# A minibinder against the tyrosine loop of an FHA domain

A tyrosine sits on a loop of this FHA domain-containing protein, followed by a methionine and then a tryptophan on the adjoining strand. A 64-residue helical minibinder was modelled across this patch. The structures and outcomes described here were all computed, and none was measured.

Target: MFKLSCNDSQTSIPDGSDLKLGRAQSNDIVCDDREASRFHGEFKVQSGQLTYRDLESTNGTLVNGEKVAPYMWQILTDGHTVQIGDWVATVVVVEEKASTSAKREHKLPMPTVDPAGPTSASEVTGRHVIPPELRADK

Starting binder: SEREKREIIRELEEYARILKKKENAELLYLMAINVIKDFKERDISLKTMRYVLGNYKEIVKALQ

Structure prediction before any mutation:
């Protein structure tokens, strides 16, 4: 599951979604920084990976402190930042698909032995619904 | 020109077909087909389209 942390707010990014970012109130994530274009960029979960691209914005976007090329998707991982002027969002990867402690204890023969939940390991996996907090409905 | 935009799209589609066949390139393939759809549906500058094409050319070249 992916979240964007900006200041004291978080926005969940639903699996399979395409979230627009910009100064216009119609964006899914509203960035009120004066350097933001009305429709500045977008986030998309593709093949279980969070990606971002700039939509030919006037002032560009910094990803991890470096300006990115328009329309080229950038893969974002935990701790990566997206910055427009003074607005900064940080990617937070939340491992909640197996968050129910599936591997915590064996009480019944049922967890025979583990092998653990099949997707708890190396799979690229952000399938869960992400609660919205930084939605662009301002 | 619109002709050049169409040519860029066709070349990018060829790169996407190459990526589709490569092992462990599913994300790159999905990224490519997503941007191809945008180039067909949105008014994107030729400068940006050329830049994106060049980057995918290098990506495909690196996966040989």
């Amino acid at each position: 599951m992916f979240k964007l942390s900006c200041n004291d707010s978080q926005t969940s990014i639903p699996d399979g979604s395409d979230l627009k970012l910009g100064r216009a109130q119609s964006n899914d994530i509203v960035c009120d920084d004066r350097e933001a274009s009305r429709f500045h960029g977008e986030f998309k979960v593709q093949s279980g990976q969070l990606t971002y691209r700039d939509l030919e914005s006037t002032n560009g976007t910094l990803v991890n402190g470096e300006k990115v090329a328009p329309y080229m998707w950038q893969i974002l991982t935990d701790g990566h930042t997206v910055q427009i002027g003074d607005w900064v969002a940080t990617v937070v990867v939340v491992e909640e698909k197996a968050s129910t402690s599936a591997k915590r204890e064996h009480k019944l023969p049922m967890p025979t032995v583990d092998p653990a939940g099949p997707t708890s390991a190396s799979e690229v996996t952000g399938r869960h619904v992400i609660p919205p907090e930084l939605r662009a409905d301002k | 020109s619109e002709r050049e935009k169409r040519e860029i799209i066709r070349e990018l589609e060829e790169y996407a077909r190459i990526l589709k066949k490569k092992e462990n390139a599913e994300l790159l393939y999905l990224m490519a087909i997503n941007v191809i759809k945008d180039f067909k549906e949105r008014d994107i500058s030729l400068k940006t389209m050329r830049y994106v094409l060049g980057n995918y050319k290098e990506i495909v070249k690196a996966l040989q």

Initially, the binder's second helix ran from the target's Q46 and I75 past W73 to R53 and Y71. A connecting loop reached target E56, and the third helix covered target residues A69 to M72. Substitutions always refer to the binder, and each variant was built on and compared with the running best.

## The second helix and connecting loop

L27I with R42H left the ranking about level, and neither was kept. I27 retained leucine's packing on the target's Q46, Q49 and I75 and added S47. H42 lost arginine's hydrogen bond to target Y71, but also its like-charge approach to target R53. The pose shifted and new contacts formed elsewhere, so gains and losses may have cancelled.

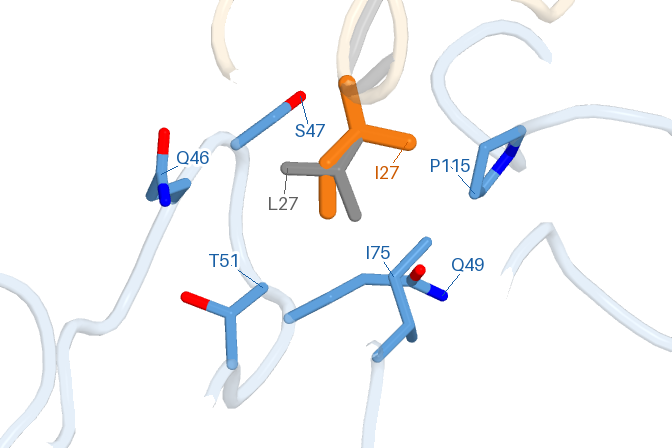
L27I with the old binder laid onto the new pose, the old side chain gray, the new one orange, and target residues including Q46, Q49 and I75 blue. In every panel, a dashed line is a polar contact in that particular model; the text follows the consensus of the predictions, so the two can differ.

## Along the target's E56 to M72 surface

With E26M, S45N and Y56E, predicted affinity fell steeply, and the model could not place the binder reliably. Binder E26 had only grazed the target, but S45 had hydrogen-bonded to target E56 and Y56 had packed on target M72. Putting a carboxylate against methionine was a plausible cost, though it was not tested alone.

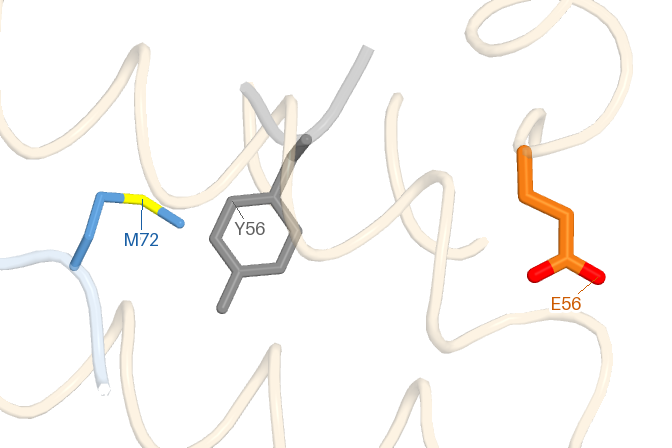
Y56E beside target M72, laid onto the earlier pose.

The variant carrying R42P, T48I and V52L ranked far lower, again without a dependable pose. Binder T48 had hydrogen-bonded to target E56 while packing on P70 and Y71, and isoleucine has no hydroxyl to offer. Proline could also have strained the loop, or leucine crowded the target's Y71 and M72.

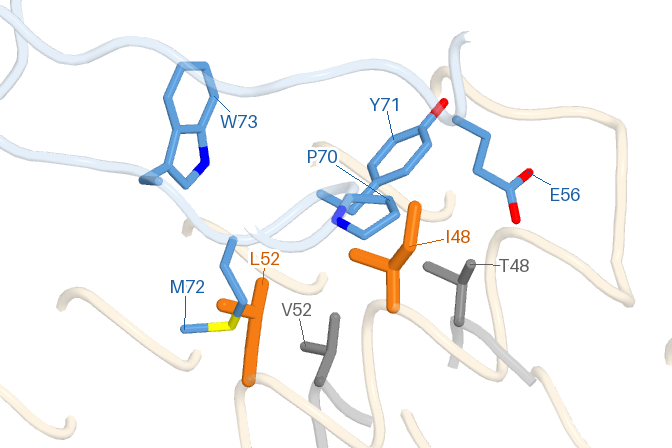
T48I and V52L near target E56, Y71 and M72, laid onto the earlier pose.

## Across the target's strands

L28Y with N34T was more likely to bind, by the model, and became the running best. Binder N34 had only brushed the target's K44 and W73, whereas T34 packed on W73, perhaps helped by its methyl group. Y28 made a marginal new contact with target I75. The pose also moved, loosening binder V35 from target Y71, and neither substitution could be credited alone.

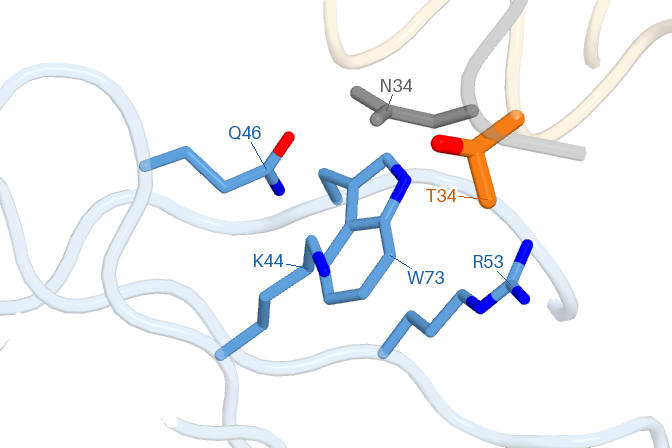
N34T among target K44, Q46, R53 and W73.

Combining D38N and F39N sent the ranking far down and left the pose uncertain. Binder D38 had formed a salt bridge with target R53 and packed on Y71, and a neutral amide cannot supply that charge pairing. F39 had no consistent target contact, although removing its ring might have disturbed the binder's own packing.

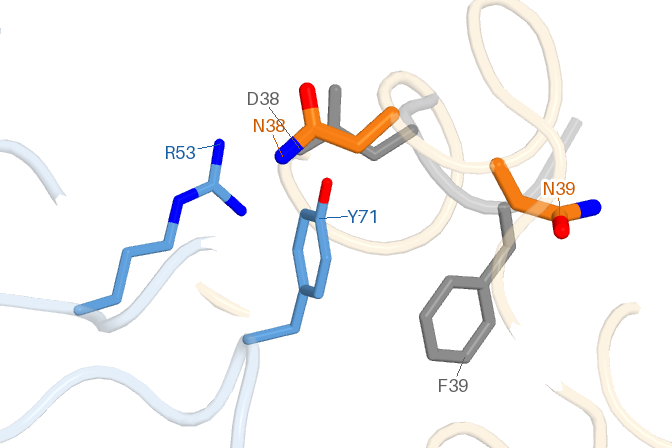
D38N and F39N near target R53 and Y71, laid onto the earlier pose.

Predicted affinity fell with M31A and L63Q. Binder M31 had spanned the target's W73 and I75. In a shifted pose, alanine kept W73 and gained a backbone hydrogen bond to target Q46, but no longer reached I75. Position 63 made no stable target contact either way, so lost nonpolar packing at 31 was a reasonable suspect.

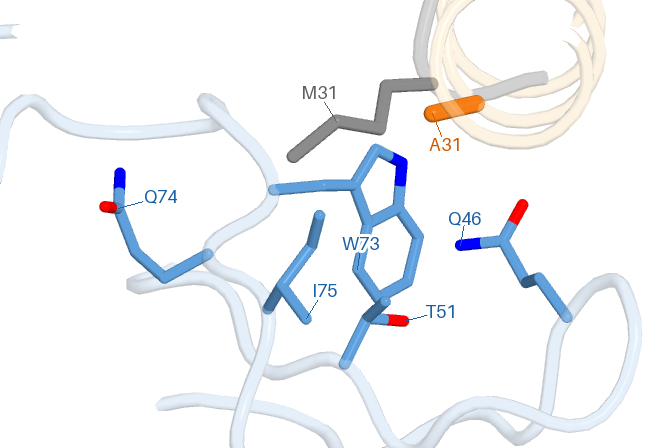
M31A beside target Q46, W73 and I75.

L27S with D38E was much less likely to bind, by the model, which settled on no clear arrangement. Serine removed most of the side chain that had rested on the target's Q46, S47, Q49 and I75. Glutamate preserved the charge at 38, but its extra length may have misplaced it against target R53.

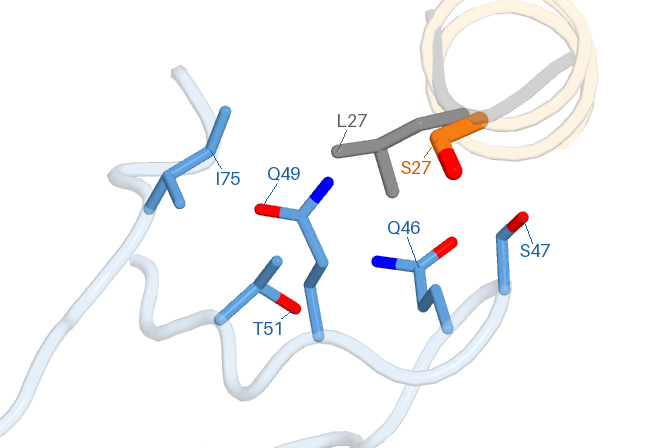
L27S near target Q46, S47, Q49 and I75, laid onto the earlier pose.

L27H, Y28M and I44K together ranked far lower and gave no trustworthy complex. Binder L27 and I44 had provided aliphatic packing on target I75 and Y71 respectively, which a polar ring and a charged chain probably suited less well. Y28 had little target contact to lose.

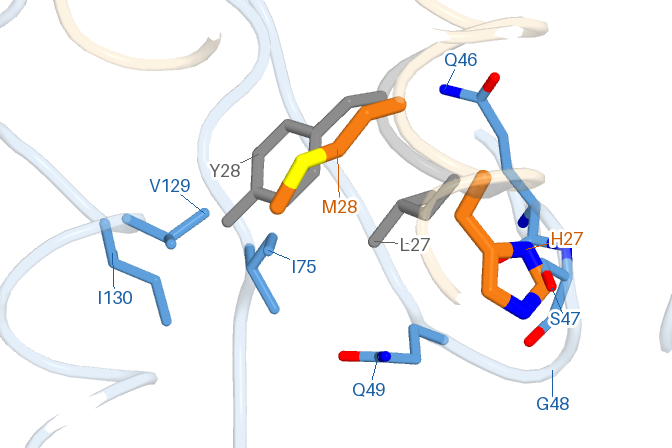
L27H and Y28M near target Q46, Q49 and I75, laid onto the earlier pose.

With V35I and G54R, predicted affinity rose, and both were carried forward. Binder V35 had only skimmed the target's R53, Y71 and W73, while the larger isoleucine packed on W73. As the pose shifted, binder T34 exchanged packing on W73 for a hydrogen bond, Y51 gained target V113, and V52 left target Y71. R54 made no lasting target contact, though replacing glycine may have steadied the third helix.

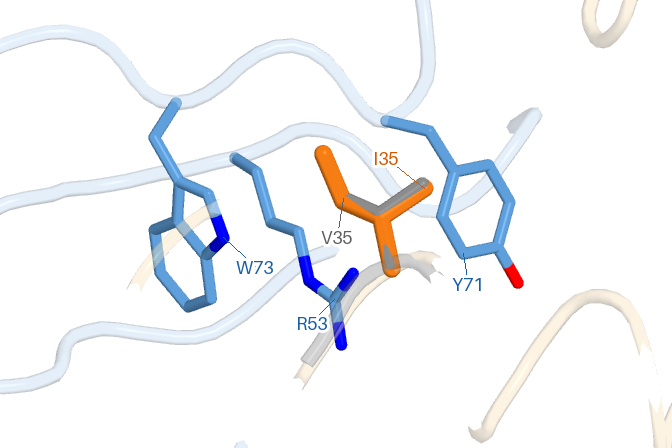
V35I by target R53, Y71 and W73, with the old binder laid onto the new pose.

The ranking dropped sharply for M31K, K47R and Y51F, and the pose became unreliable. Lysine introduced a charge where binder M31 had covered the target's W73 and I75, a possible cause. Binder Y51 had packed on target A69, M72 and V113, and phenylalanine preserved its ring, while K47 had made no regular contact.

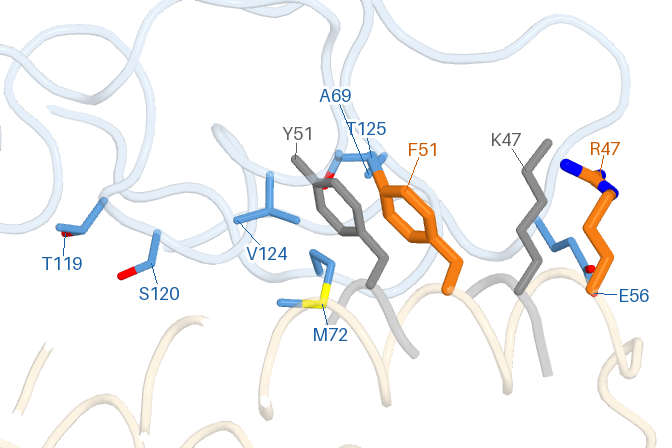
Y51F and K47R with target residues including E56, A69 and M72.

D38L alone made the design far less likely to bind, by the model, with no convincing pose. Leucine could not replace the salt bridge to target R53, and removing a like-charge approach to target E42 evidently did not compensate. Together with the asparagine and glutamate variants, this suggested a need for aspartate's charge, and possibly its length.

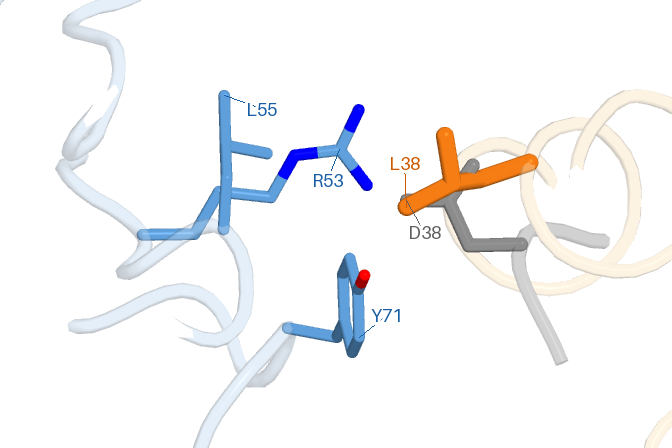
D38L beside target R53, L55 and Y71.

M31Y ranked far lower. The tyrosine packed on the target's Q46, T51, W73, I75 and M110 and hydrogen-bonded to Q49. However, the pose shifted, methionine's backbone hydrogen bond to Q46 disappeared, and binder L27 lost target S47 and I75. The bulky ring seemed to gain its contacts at its neighbour's expense.

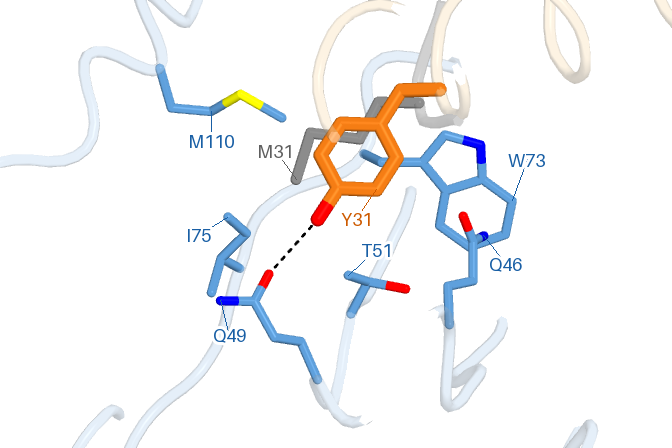
M31Y among target Q46, Q49, T51, W73, I75 and M110.

Predicted affinity fell a long way with F39E, and the binder's placement was doubtful. Binder F39 had made only glancing contact with target Y71, too little to explain the result. A charge here may have disrupted the binder's core.

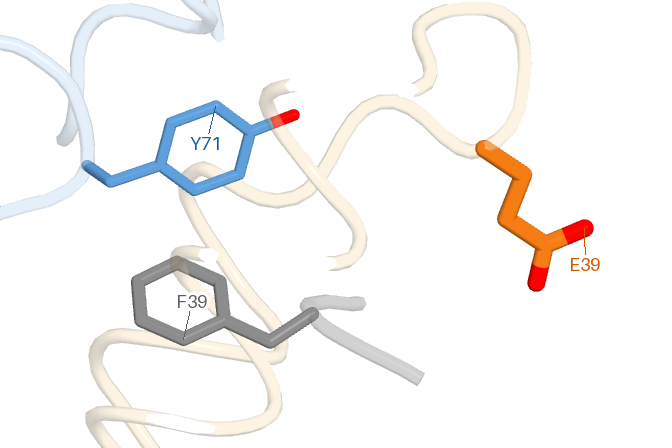
F39E near target Y71, laid onto the earlier pose.

## The third helix and the loop before it

N55A ranked higher and joined the running best. Both asparagine and alanine packed on target M72, so the contacts did not account for the gain. Alanine favors helices and avoids placing a polar amide against methionine, and either effect could have helped.

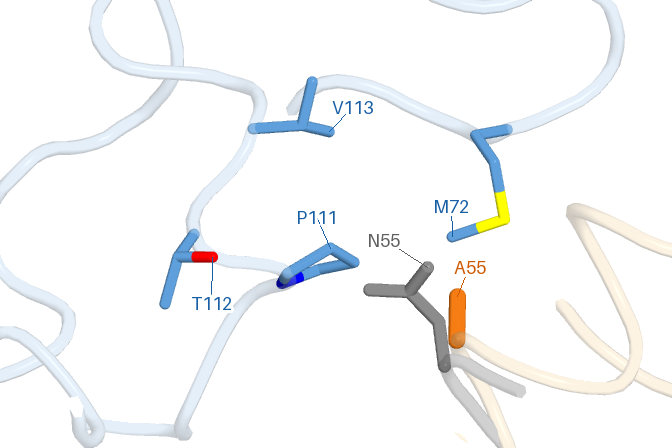
N55A near target M72, P111, T112 and V113.

Predicted affinity rose with I44V, K47R and I59Y, and all three were kept. Binder V44 maintained the packing on target Y71, and R47 came lightly against the target's A116, T119 and S120. Y59 packed on target M72, where isoleucine had made no steady contact. Aromatic rings pair well with methionine, making this an attractive but unisolated explanation.

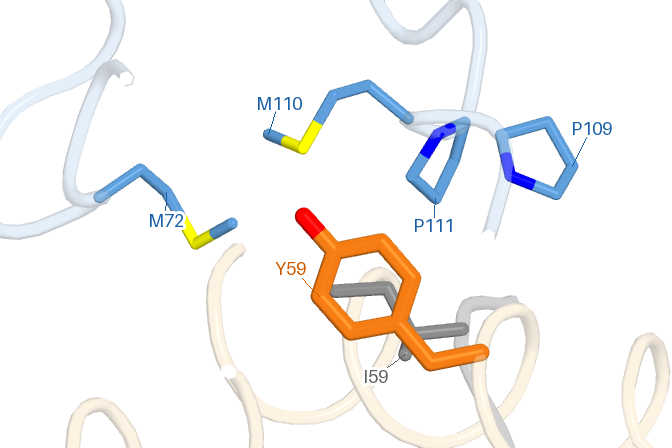
I59Y beside target M72, P109, M110 and P111.

E26D, V44Y and T48A produced a far lower ranking and no well-defined pose. Alanine removed binder T48's hydrogen bond to target E56, as isoleucine had earlier. Tyrosine at 44 may also have been too large beside target Y71, while binder E26 had been peripheral.

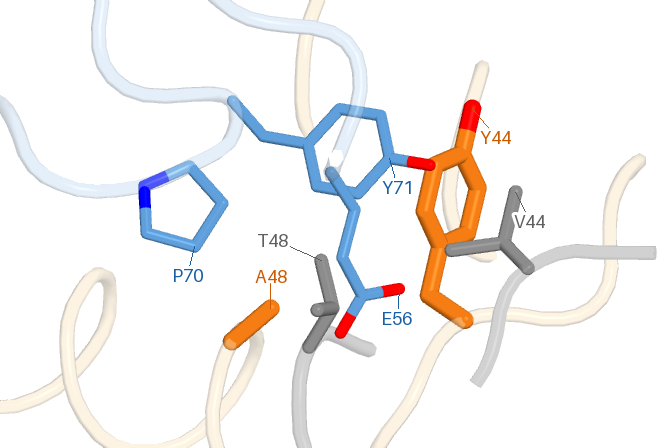
T48A and V44Y near target E56, P70 and Y71.

Y51N with E58G left predicted affinity essentially unchanged and was not adopted. Binder Y51 had packed on the target's A69, M72 and D114, whereas N51 packed on T125 and hydrogen-bonded to H128. G58 grazed target I130, and other binder residues gained contacts along that same stretch, perhaps offsetting the lost ring.

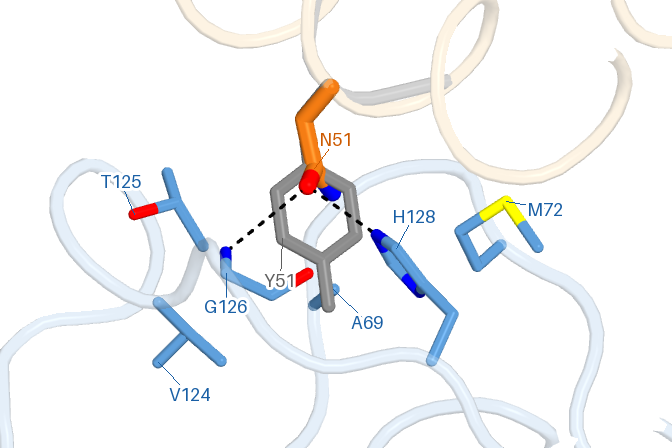
Y51N near target A69, M72, T125 and H128, with the old binder laid onto the new pose.

## What the site favors

The best design carried L28Y, N34T, V35I, I44V, K47R, G54R, N55A and I59Y. It ranked far above the start, with a confidently predicted interface.

Final binder: SEREKREIIRELEEYARILKKKENAELYYLMAITIIKDFKERDVSLRTMRYVLRAYKEYVKALQ

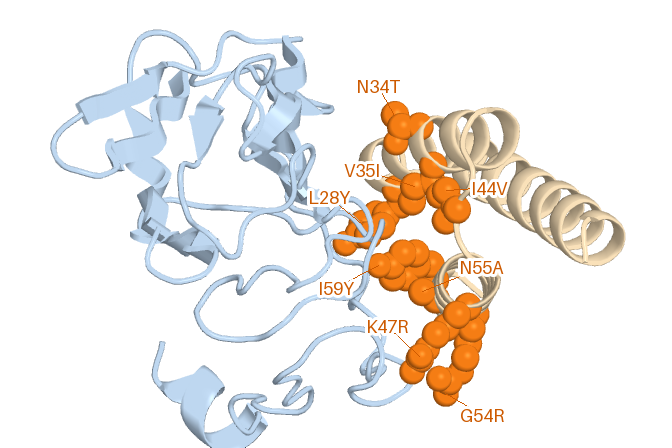
The final complex, with the target pale blue, the binder pale orange and the side chains that differ from the start as orange spheres.

The predictions favor a largely nonpolar binder face with well-placed polar anchors. On the second helix, that means leucine or isoleucine at 27 against target I75, methionine at 31 across I75 and W73, and T34 and I35 on W73. Target Y71 is best flanked by binder F39 and a modest aliphatic residue at 44. Target M72 suits a cover of binder V52, A55, Y56 and Y59, with position 51 more negotiable.

Binder D38, paired with target R53, is the best-supported anchor. The hydroxyls of binder S45 and T48 on target E56 also look worth keeping, although they were changed only in combinations. The clearest things to avoid, by the model, are a nonpolar replacement for D38, an acid at 39, and a bulky ring at 31 that displaces neighbouring packing.